The starting design is a 118-residue nanobody set against a DUF1579 domain-containing protein from Agarivorans. Its CDR3 lies along the target's strands, while CDR1, CDR2 and some framework residues meet the nearby loops. Every structure and binding effect described here comes from prediction rather than measurement.

Target: MKLSILLLPFLLTSGLLHAQDAINLDSLIGLWGSSEDQGQSIWGYDQYNADGTINSWGTFPDSIADFRIDGRYEISGELGTTICLTISRTSHPEILPVGTQWCDQIISISEDEFVYQDPDGEQHVLYRQKVGEAYY

Starting nanobody: EVQLVESGGGLVQPGGSLRLSCAASDYLSRFLFMGWYRQAPGKGREFVAAITRGGITRYADSVKGRFTISRDNSKNTVYLQMNSLRAEDTAVYYCAALKASTGFHFYWGQGTQVTVSS

The predicted pose of the binder on its target:
Amino acid sequence: MKLSILLLPFLLTSGLLHAQDAINLDSLIGLWGSSEDQGQSIWGYDQYNADGTINSWGTFPDSIADFRIDGRYEISGELGTTICLTISRTSHPEILPVGTQWCDQIISISEDEFVYQDPDGEQHVLYRQKVGEAYY
Amino acid sequence: EVQLVESGGGLVQPGGSLRLSCAASDYLSRFLFMGWYRQAPGKGREFVAAITRGGITRYADSVKGRFTISRDNSKNTVYLQMNSLRAEDTAVYYCAALKASTGFHFYWGQGTQVTVSS
Repeated sequence: MKLSILLLPFLLTSGLLHAQDAINLDSLIGLWGSSEDQGQSIWGYDQYNADGTINSWGTFPDSIADFRIDGRYEISGELGTTICLTISRTSHPEILPVGTQWCDQIISISEDEFVYQDPDGEQHVLYRQKVGEAYY
Repeated sequence: EVQLVESGGGLVQPGGSLRLSCAASDYLSRFLFMGWYRQAPGKGREFVAAITRGGITRYADSVKGRFTISRDNSKNTVYLQMNSLRAEDTAVYYCAALKASTGFHFYWGQGTQVTVSS
């Protein structure tokens, strides 16, 4: 079975969407929420700061365990779309030790949503919150 | 998409034992932890037990000494051995997993019913 023709249009359109890949990194600054119901309820928060730091906190869903995690983020890659987070302080060192790093691909950042893709190809959404809506 | 499938629930008499299994559709090493939560009728979901990627275990006080969480990485499966079962252990038991990336993502199984009754 030859699938090459069907795959070529998808690969070419991905490569030709260069203008849609432009990410306004100032839009990353602010408060983002993790949600299991498309932003209607938030169980975890990420505060992205202009100095390159990130503060994360919340309560694991239906858990009595709170978490607080600090780190730094860096943007890199030829298109400026690779985001890497490195943990500098953690309330759960057995789960998330200091120095743990993730790198993901930024897909889009809008007024409402931060969409990124992990190395396994799964896309995820974080939901913008009003700054000051929740305190670290 | 990550899928978690529980099995092993059922009806058991007080003092009895059950072993729950949770098969994951992804390698266990991709999760920071996996664990078990339970929900009794009319109550909120509560933490039962967890095992981290590094093998560290944690238990709710109500189950310490009676329940044991373990895993088999070659089968992508986490287990909950429940001994000395009591009526108050009656609940739907949910497998859960936490995957971390830029954000945190929590995954839930469908649940399996455990009923402890004489």

Numbering runs sequentially along each chain, not by an antibody scheme. Each candidate is compared with the template, the best design so far.

## Position 98

In CDR3, Leu98 rests against the target's Phe60. What does Leu98→Thr do?

The candidate comes out far behind in the prediction, with no reliable placement on the target. Threonine is shorter and more polar, and probably covers the aromatic ring poorly.

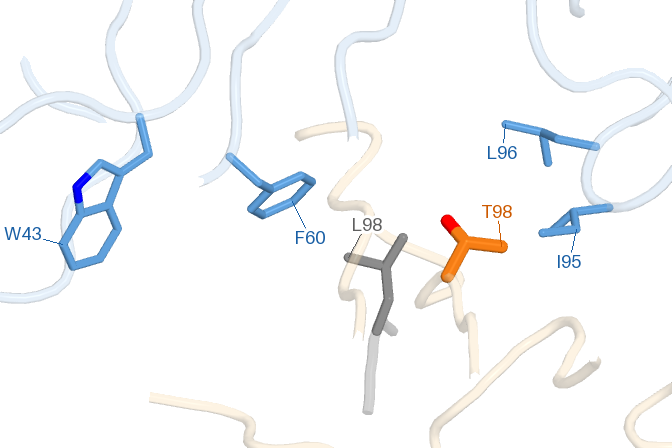
Leu98→Thr near the target's Trp43 and Phe60, with the old side chain gray, the new one orange and target residues blue. The close-ups each come from a single predicted structure, whose polar contacts are dashed; the text follows the consensus of the predictions, so the two can differ.

## Position 30

Arg30 in CDR1 lies against the target's Asp120 and forms a salt bridge with it. Does Arg30→Lys make a difference?

Lysine comes out ahead in the prediction and enters the template. The salt bridge survives without the packing, so the contacts do not explain the gain.

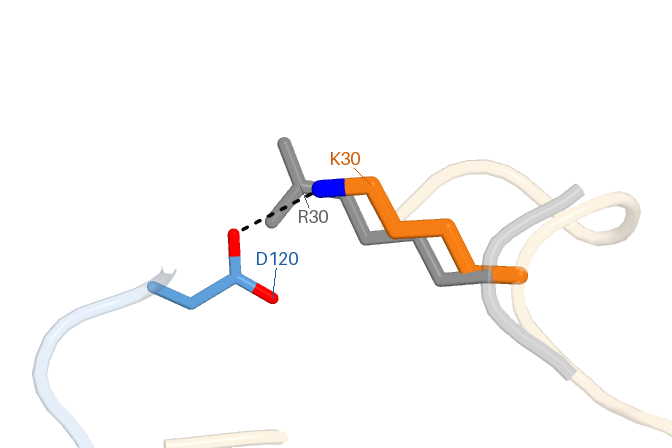
Arg30→Lys beside the target's Asp120.

## Positions 58, 98, 101 and 104

Arg58 in CDR2 grazes the target's Ile64. In CDR3, Leu98 meets Phe60, Ser101 hydrogen-bonds to Tyr116, and Phe104 nestles among Trp43, Phe60, Phe67, Ile69 and Leu96. How does Arg58→Gln/Leu98→Tyr/Ser101→Ala/Phe104→Ile fare?

It falls far behind in the prediction and finds no dependable pose. Losing a hydroxyl and reshaping two hydrophobic contacts could each matter, but no single replacement can be blamed.

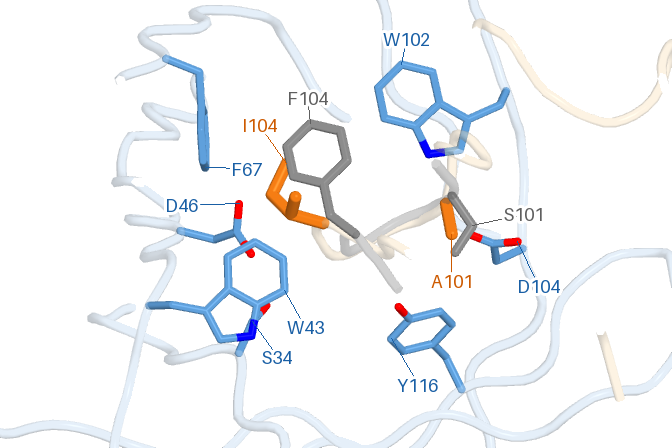
Phe104→Ile and Ser101→Ala near the target's Trp43, Phe67 and Tyr116.

## Positions 104 and 106

Phe104 occupies that same hydrophobic patch, and Phe106 touches the target's Pro61. What follows from Phe104→Leu/Phe106→Arg?

The pair comes out ahead in the prediction and is carried forward. Leu104 keeps Trp43 and Phe67 and adds a backbone hydrogen bond to the target's Ser34. Arg106 keeps Pro61 and forms salt bridges with Glu36 and Asp62, although the binder's His105 loses its hydrogen bonds. A positive charge plausibly suits these acidic loops, but the two replacements share the credit.

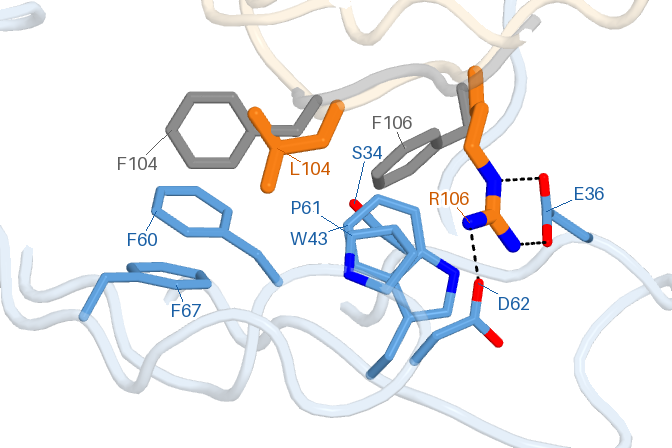
Phe104→Leu/Phe106→Arg among the target's Glu36, Trp43, Asp62 and Phe67.

## Positions 33, 98, 100 and 102

Phe33 in CDR1 and Leu98 both touch the target's Phe60. Ala100 and Thr102 contact and hydrogen-bond to the target's Trp102 and Asp104, respectively. Where does Phe33→Ile/Leu98→Ile/Ala100→Val/Thr102→Ser land?

It draws level in the prediction, and the template stays. Ile33 holds Phe60, Ile98 touches Trp43 and Pro61, and Ser102 keeps both bonds to Asp104. The backbone bond to Trp102 passes to the binder's Ser101. These conservative changes seem to preserve enough of the original chemistry.

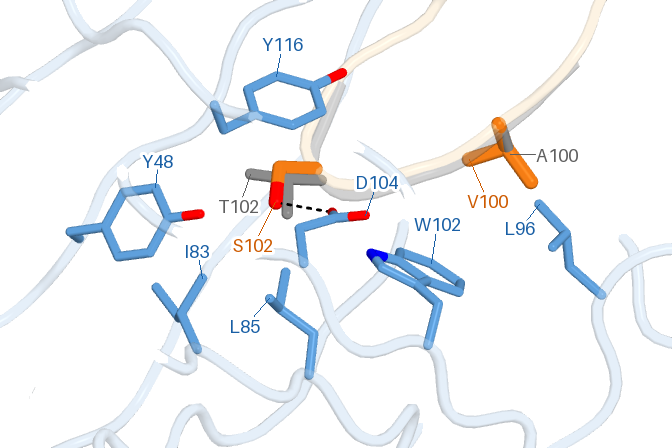
Thr102→Ser and Ala100→Val near the target's Trp102, Asp104 and Tyr116.

## Positions 53, 58, 100 and 101

Arg53 and Arg58 in CDR2 hydrogen-bond to the target's backbone at Ile95 and Ile64, respectively. Ala100 meets Trp102, and Ser101 bonds to Tyr116. What comes of Arg53→Ser/Arg58→Tyr/Ala100→Leu/Ser101→Thr?

The prediction shows about a tie, so nothing is adopted. Ser53 makes no lasting contact, while Tyr58 bonds to the target's Glu94. Leu100 extends to Leu96, and Thr101 keeps the Tyr116 bond while reaching His124. Gains and losses may cancel.

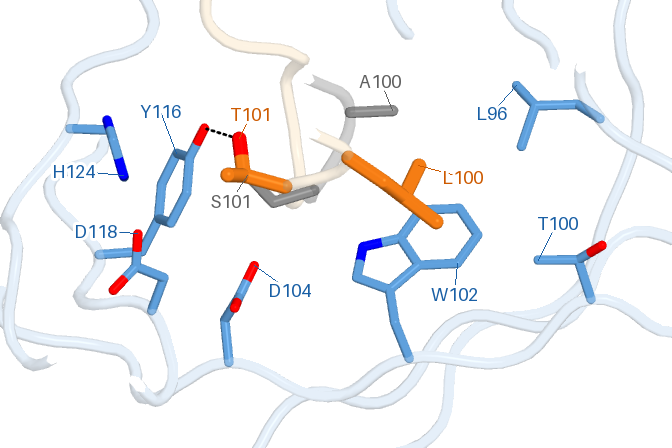
Ser101→Thr and Ala100→Leu near the target's Leu96, Trp102, Tyr116 and His124.

## Position 102

Thr102 lies against the target's Phe114 and Tyr116 and bonds to Asp104 through both backbone and side chain. What happens with Thr102→Val?

The candidate comes out about even in the prediction and is set aside. Valine keeps the backbone bond and aromatic contacts, while the binder's Ser101 switches its bond from Tyr116 to Asp104. The threonine hydroxyl appears dispensable.

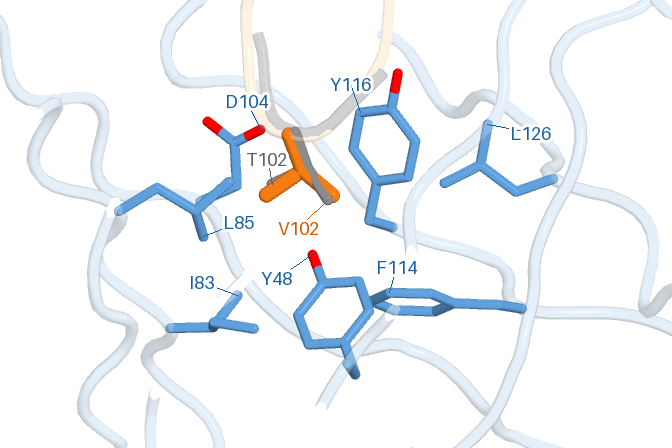
Thr102→Val near the target's Asp104, Phe114 and Tyr116.

## Positions 58 and 100

Arg58 touches the target's Ile64 and Ala100 its Trp102, each with a hydrogen bond. How does Arg58→Tyr/Ala100→Val compare?

Neither design pulls ahead in the prediction, and the template stands. Both new side chains keep the packing but the hydrogen bonds go, suggesting that those bonds add little or are compensated.

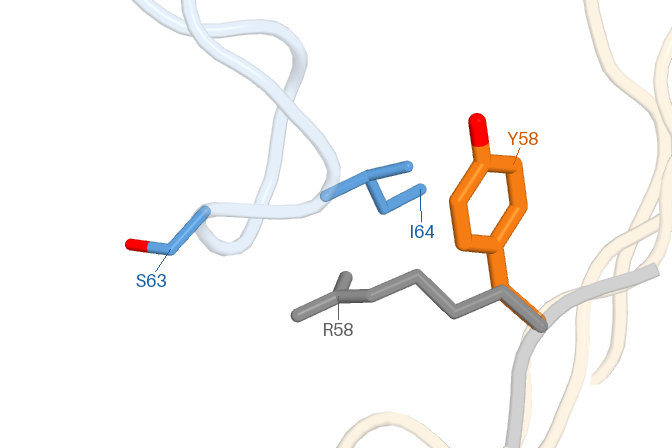
Arg58→Tyr beside the target's Ser63 and Ile64.

## Position 103

Gly103 in CDR3 makes a backbone hydrogen bond to the target's Tyr116. What is the effect of Gly103→Phe?

Phenylalanine comes out far behind in the prediction. Its ring touches the target's Asp46, Tyr48, Phe114, Tyr116 and Leu126, but the backbone bond disappears. The loop probably needs glycine's small size or flexibility here, so more contact need not mean a better fit.

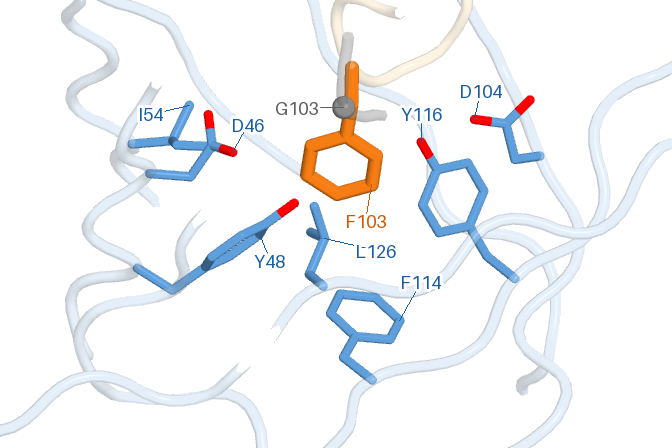
Gly103→Phe among the target's Asp46, Tyr48, Tyr116 and Leu126.

## Positions 100, 101, 102 and 105

Along CDR3, Ala100 meets the target's Trp102, Ser101 its Tyr116, Thr102 its Asp104, Phe114 and Tyr116, and His105 its His124. What does Ala100→Leu/Ser101→Thr/Thr102→Val/His105→Val bring?

This candidate comes out ahead in the prediction and becomes the template. Leu100 adds the target's Leu96, Thr101 bonds to Trp102 and Tyr116, Val102 reaches Leu85, and Val105 stays against His124. Fuller hydrophobic coverage may explain the gain. The first three replacements appeared in earlier ties, but that does not isolate Val105, since they may work together.

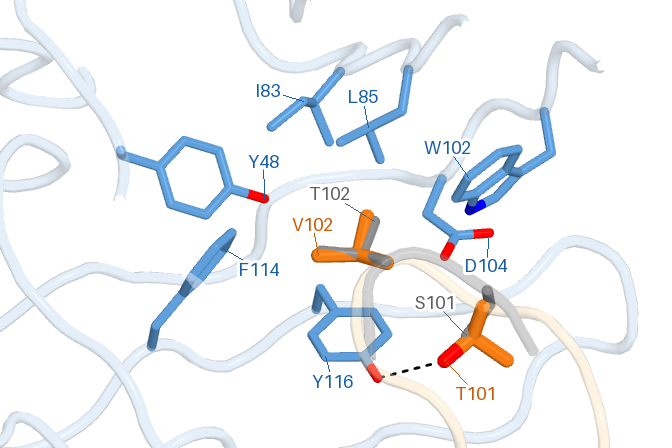
Thr102→Val and Ser101→Thr near the target's Leu85, Trp102, Asp104 and Tyr116.

## Position 107

Tyr107 in CDR3 leans on the target's Glu122 and hydrogen-bonds to it. How is Tyr107→Glu received?

It drops behind in the prediction. The bond and packing give way to two neighboring negative charges, which likely repel each other.

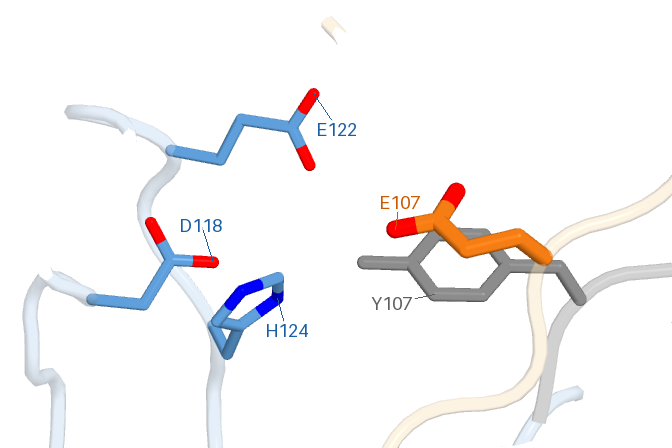
Tyr107→Glu near the target's Asp118, Glu122 and His124.

## Positions 100 and 106

Leu100 covers the target's Leu96 and Trp102, while Arg106 touches Trp43 and Pro61 and pairs with Glu36. What if Leu100→Ala/Arg106→Phe restores the starting residues?

The prediction puts this candidate behind the template. Ala100 no longer reaches Leu96, and Phe106 cannot form the salt bridge. Either loss, or both, could be responsible.

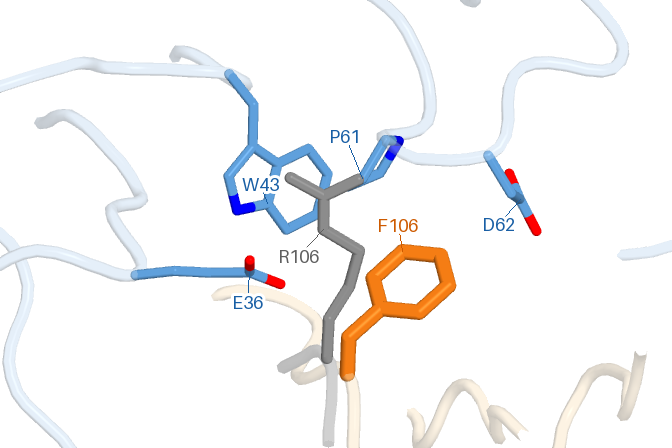
Arg106→Phe near the target's Glu36, Trp43 and Pro61.

## Positions 98, 100, 103 and 107

Leu98 touches the target's Trp43 and Phe60, and Leu100 its Leu96 and Trp102. Gly103 bonds to Tyr116, and Tyr107 to Glu122. Where does Leu98→Thr/Leu100→Tyr/Gly103→Asp/Tyr107→His finish?

It comes out far behind in the prediction. Tyr100 keeps both partners, but Thr98 loses stable contact and His107 only brushes Glu122. Asp103 bonds to the target's Ser34 yet sits near its like-charged Asp46. The damage cannot be apportioned, though Thr98 was already costly alone.

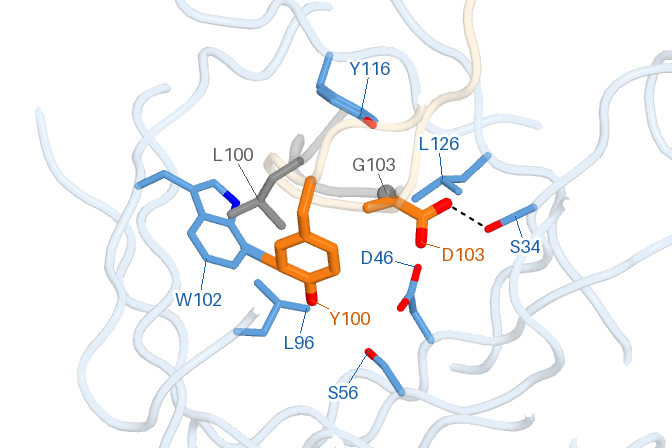
Leu100→Tyr and Gly103→Asp near the target's Ser34, Asp46, Leu96 and Trp102.

## Position 105

Val105 sits against the target's His124. What does the extra carbon of Val105→Leu do?

Leucine comes out behind in the prediction. It still touches His124, but the binder's Thr101 loses its own contact there, and Tyr107 no longer rests on Glu122. The longer side chain may be nudging its neighbors aside.

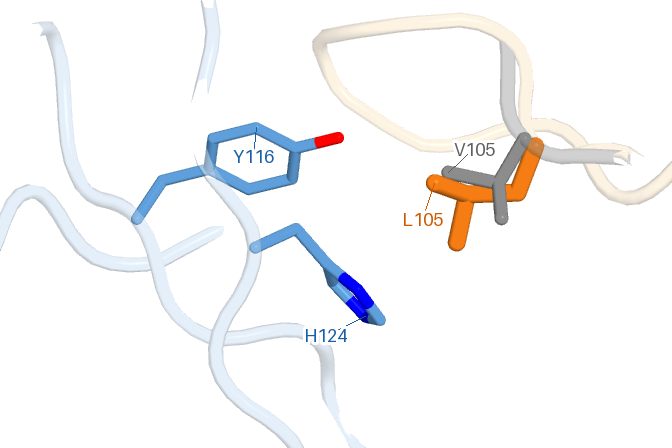
Val105→Leu beside the target's Tyr116 and His124.

## Positions 33, 102, 106 and 107

Phe33 touches the target's Phe60, Pro61 and Ile95, and Val102 fits among Leu85, Asp104, Phe114 and Tyr116. Arg106 pairs with Glu36, and Tyr107 bonds to Glu122. How does Phe33→Met/Val102→Tyr/Arg106→Ile/Tyr107→Asn turn out?

The candidate trails far behind in the prediction, without a trustworthy pose. Crowding by Tyr102 and the loss of Arg106's charge are plausible causes, but neither is tested alone.

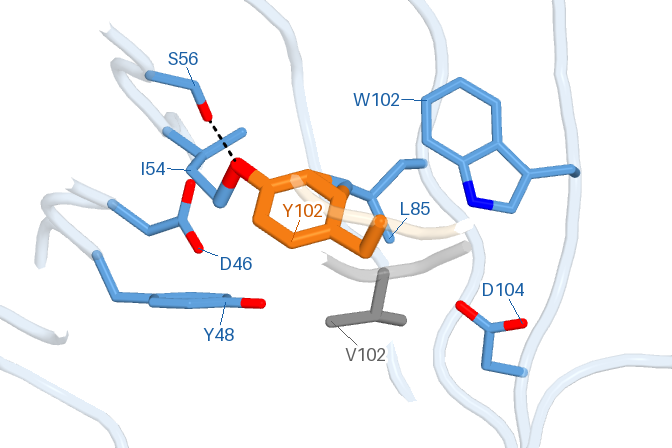
Val102→Tyr near the target's Tyr48, Leu85, Trp102 and Asp104.

## What this target wants

The best design carries Arg30→Lys/Ala100→Leu/Ser101→Thr/Thr102→Val/Phe104→Leu/His105→Val/Phe106→Arg. It comes out far ahead of the start in the prediction, with a confidently modelled interface.

Final nanobody: EVQLVESGGGLVQPGGSLRLSCAASDYLSKFLFMGWYRQAPGKGREFVAAITRGGITRYADSVKGRFTISRDNSKNTVYLQMNSLRAEDTAVYYCAALKLTVGLVRYWGQGTQVTVSS

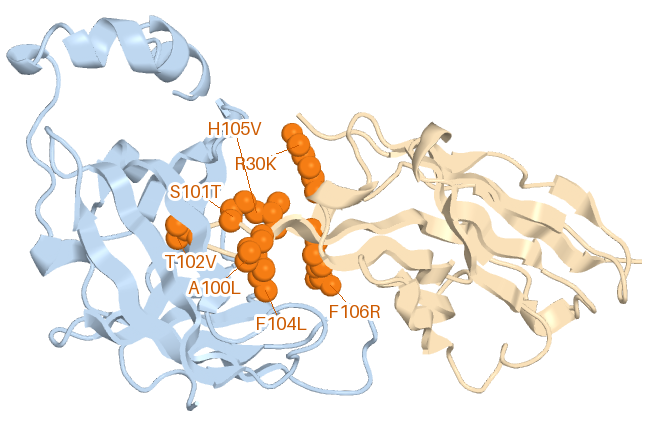
The final complex, with the target pale blue, the binder pale orange and side chains that differ from the start as orange spheres.

The predictions favor a CDR3 with a closely fitted hydrophobic core. The binder's Leu98 and Leu104 cover the target's Trp43 and Phe60, Leu100 spans Leu96 and Trp102, and compact valines at 102 and 105 meet Phe114 and His124, respectively. Thr101 and Gly103 supply hydrogen bonds to the target's Tyr116, while Phe33 and Leu32 in CDR1 cover loop residues around Ile95.

Around that core, they favor positive charges and hydrogen-bond donors facing the target's acids: the binder's Lys30 at Asp120, Lys99 at Asp118 and Asp120, Arg106 at Glu36, and Tyr107 at Glu122. They disfavor threonine at binder position 98, a bulky ring at 103, leucine in place of valine at 105, and a negative charge at 107.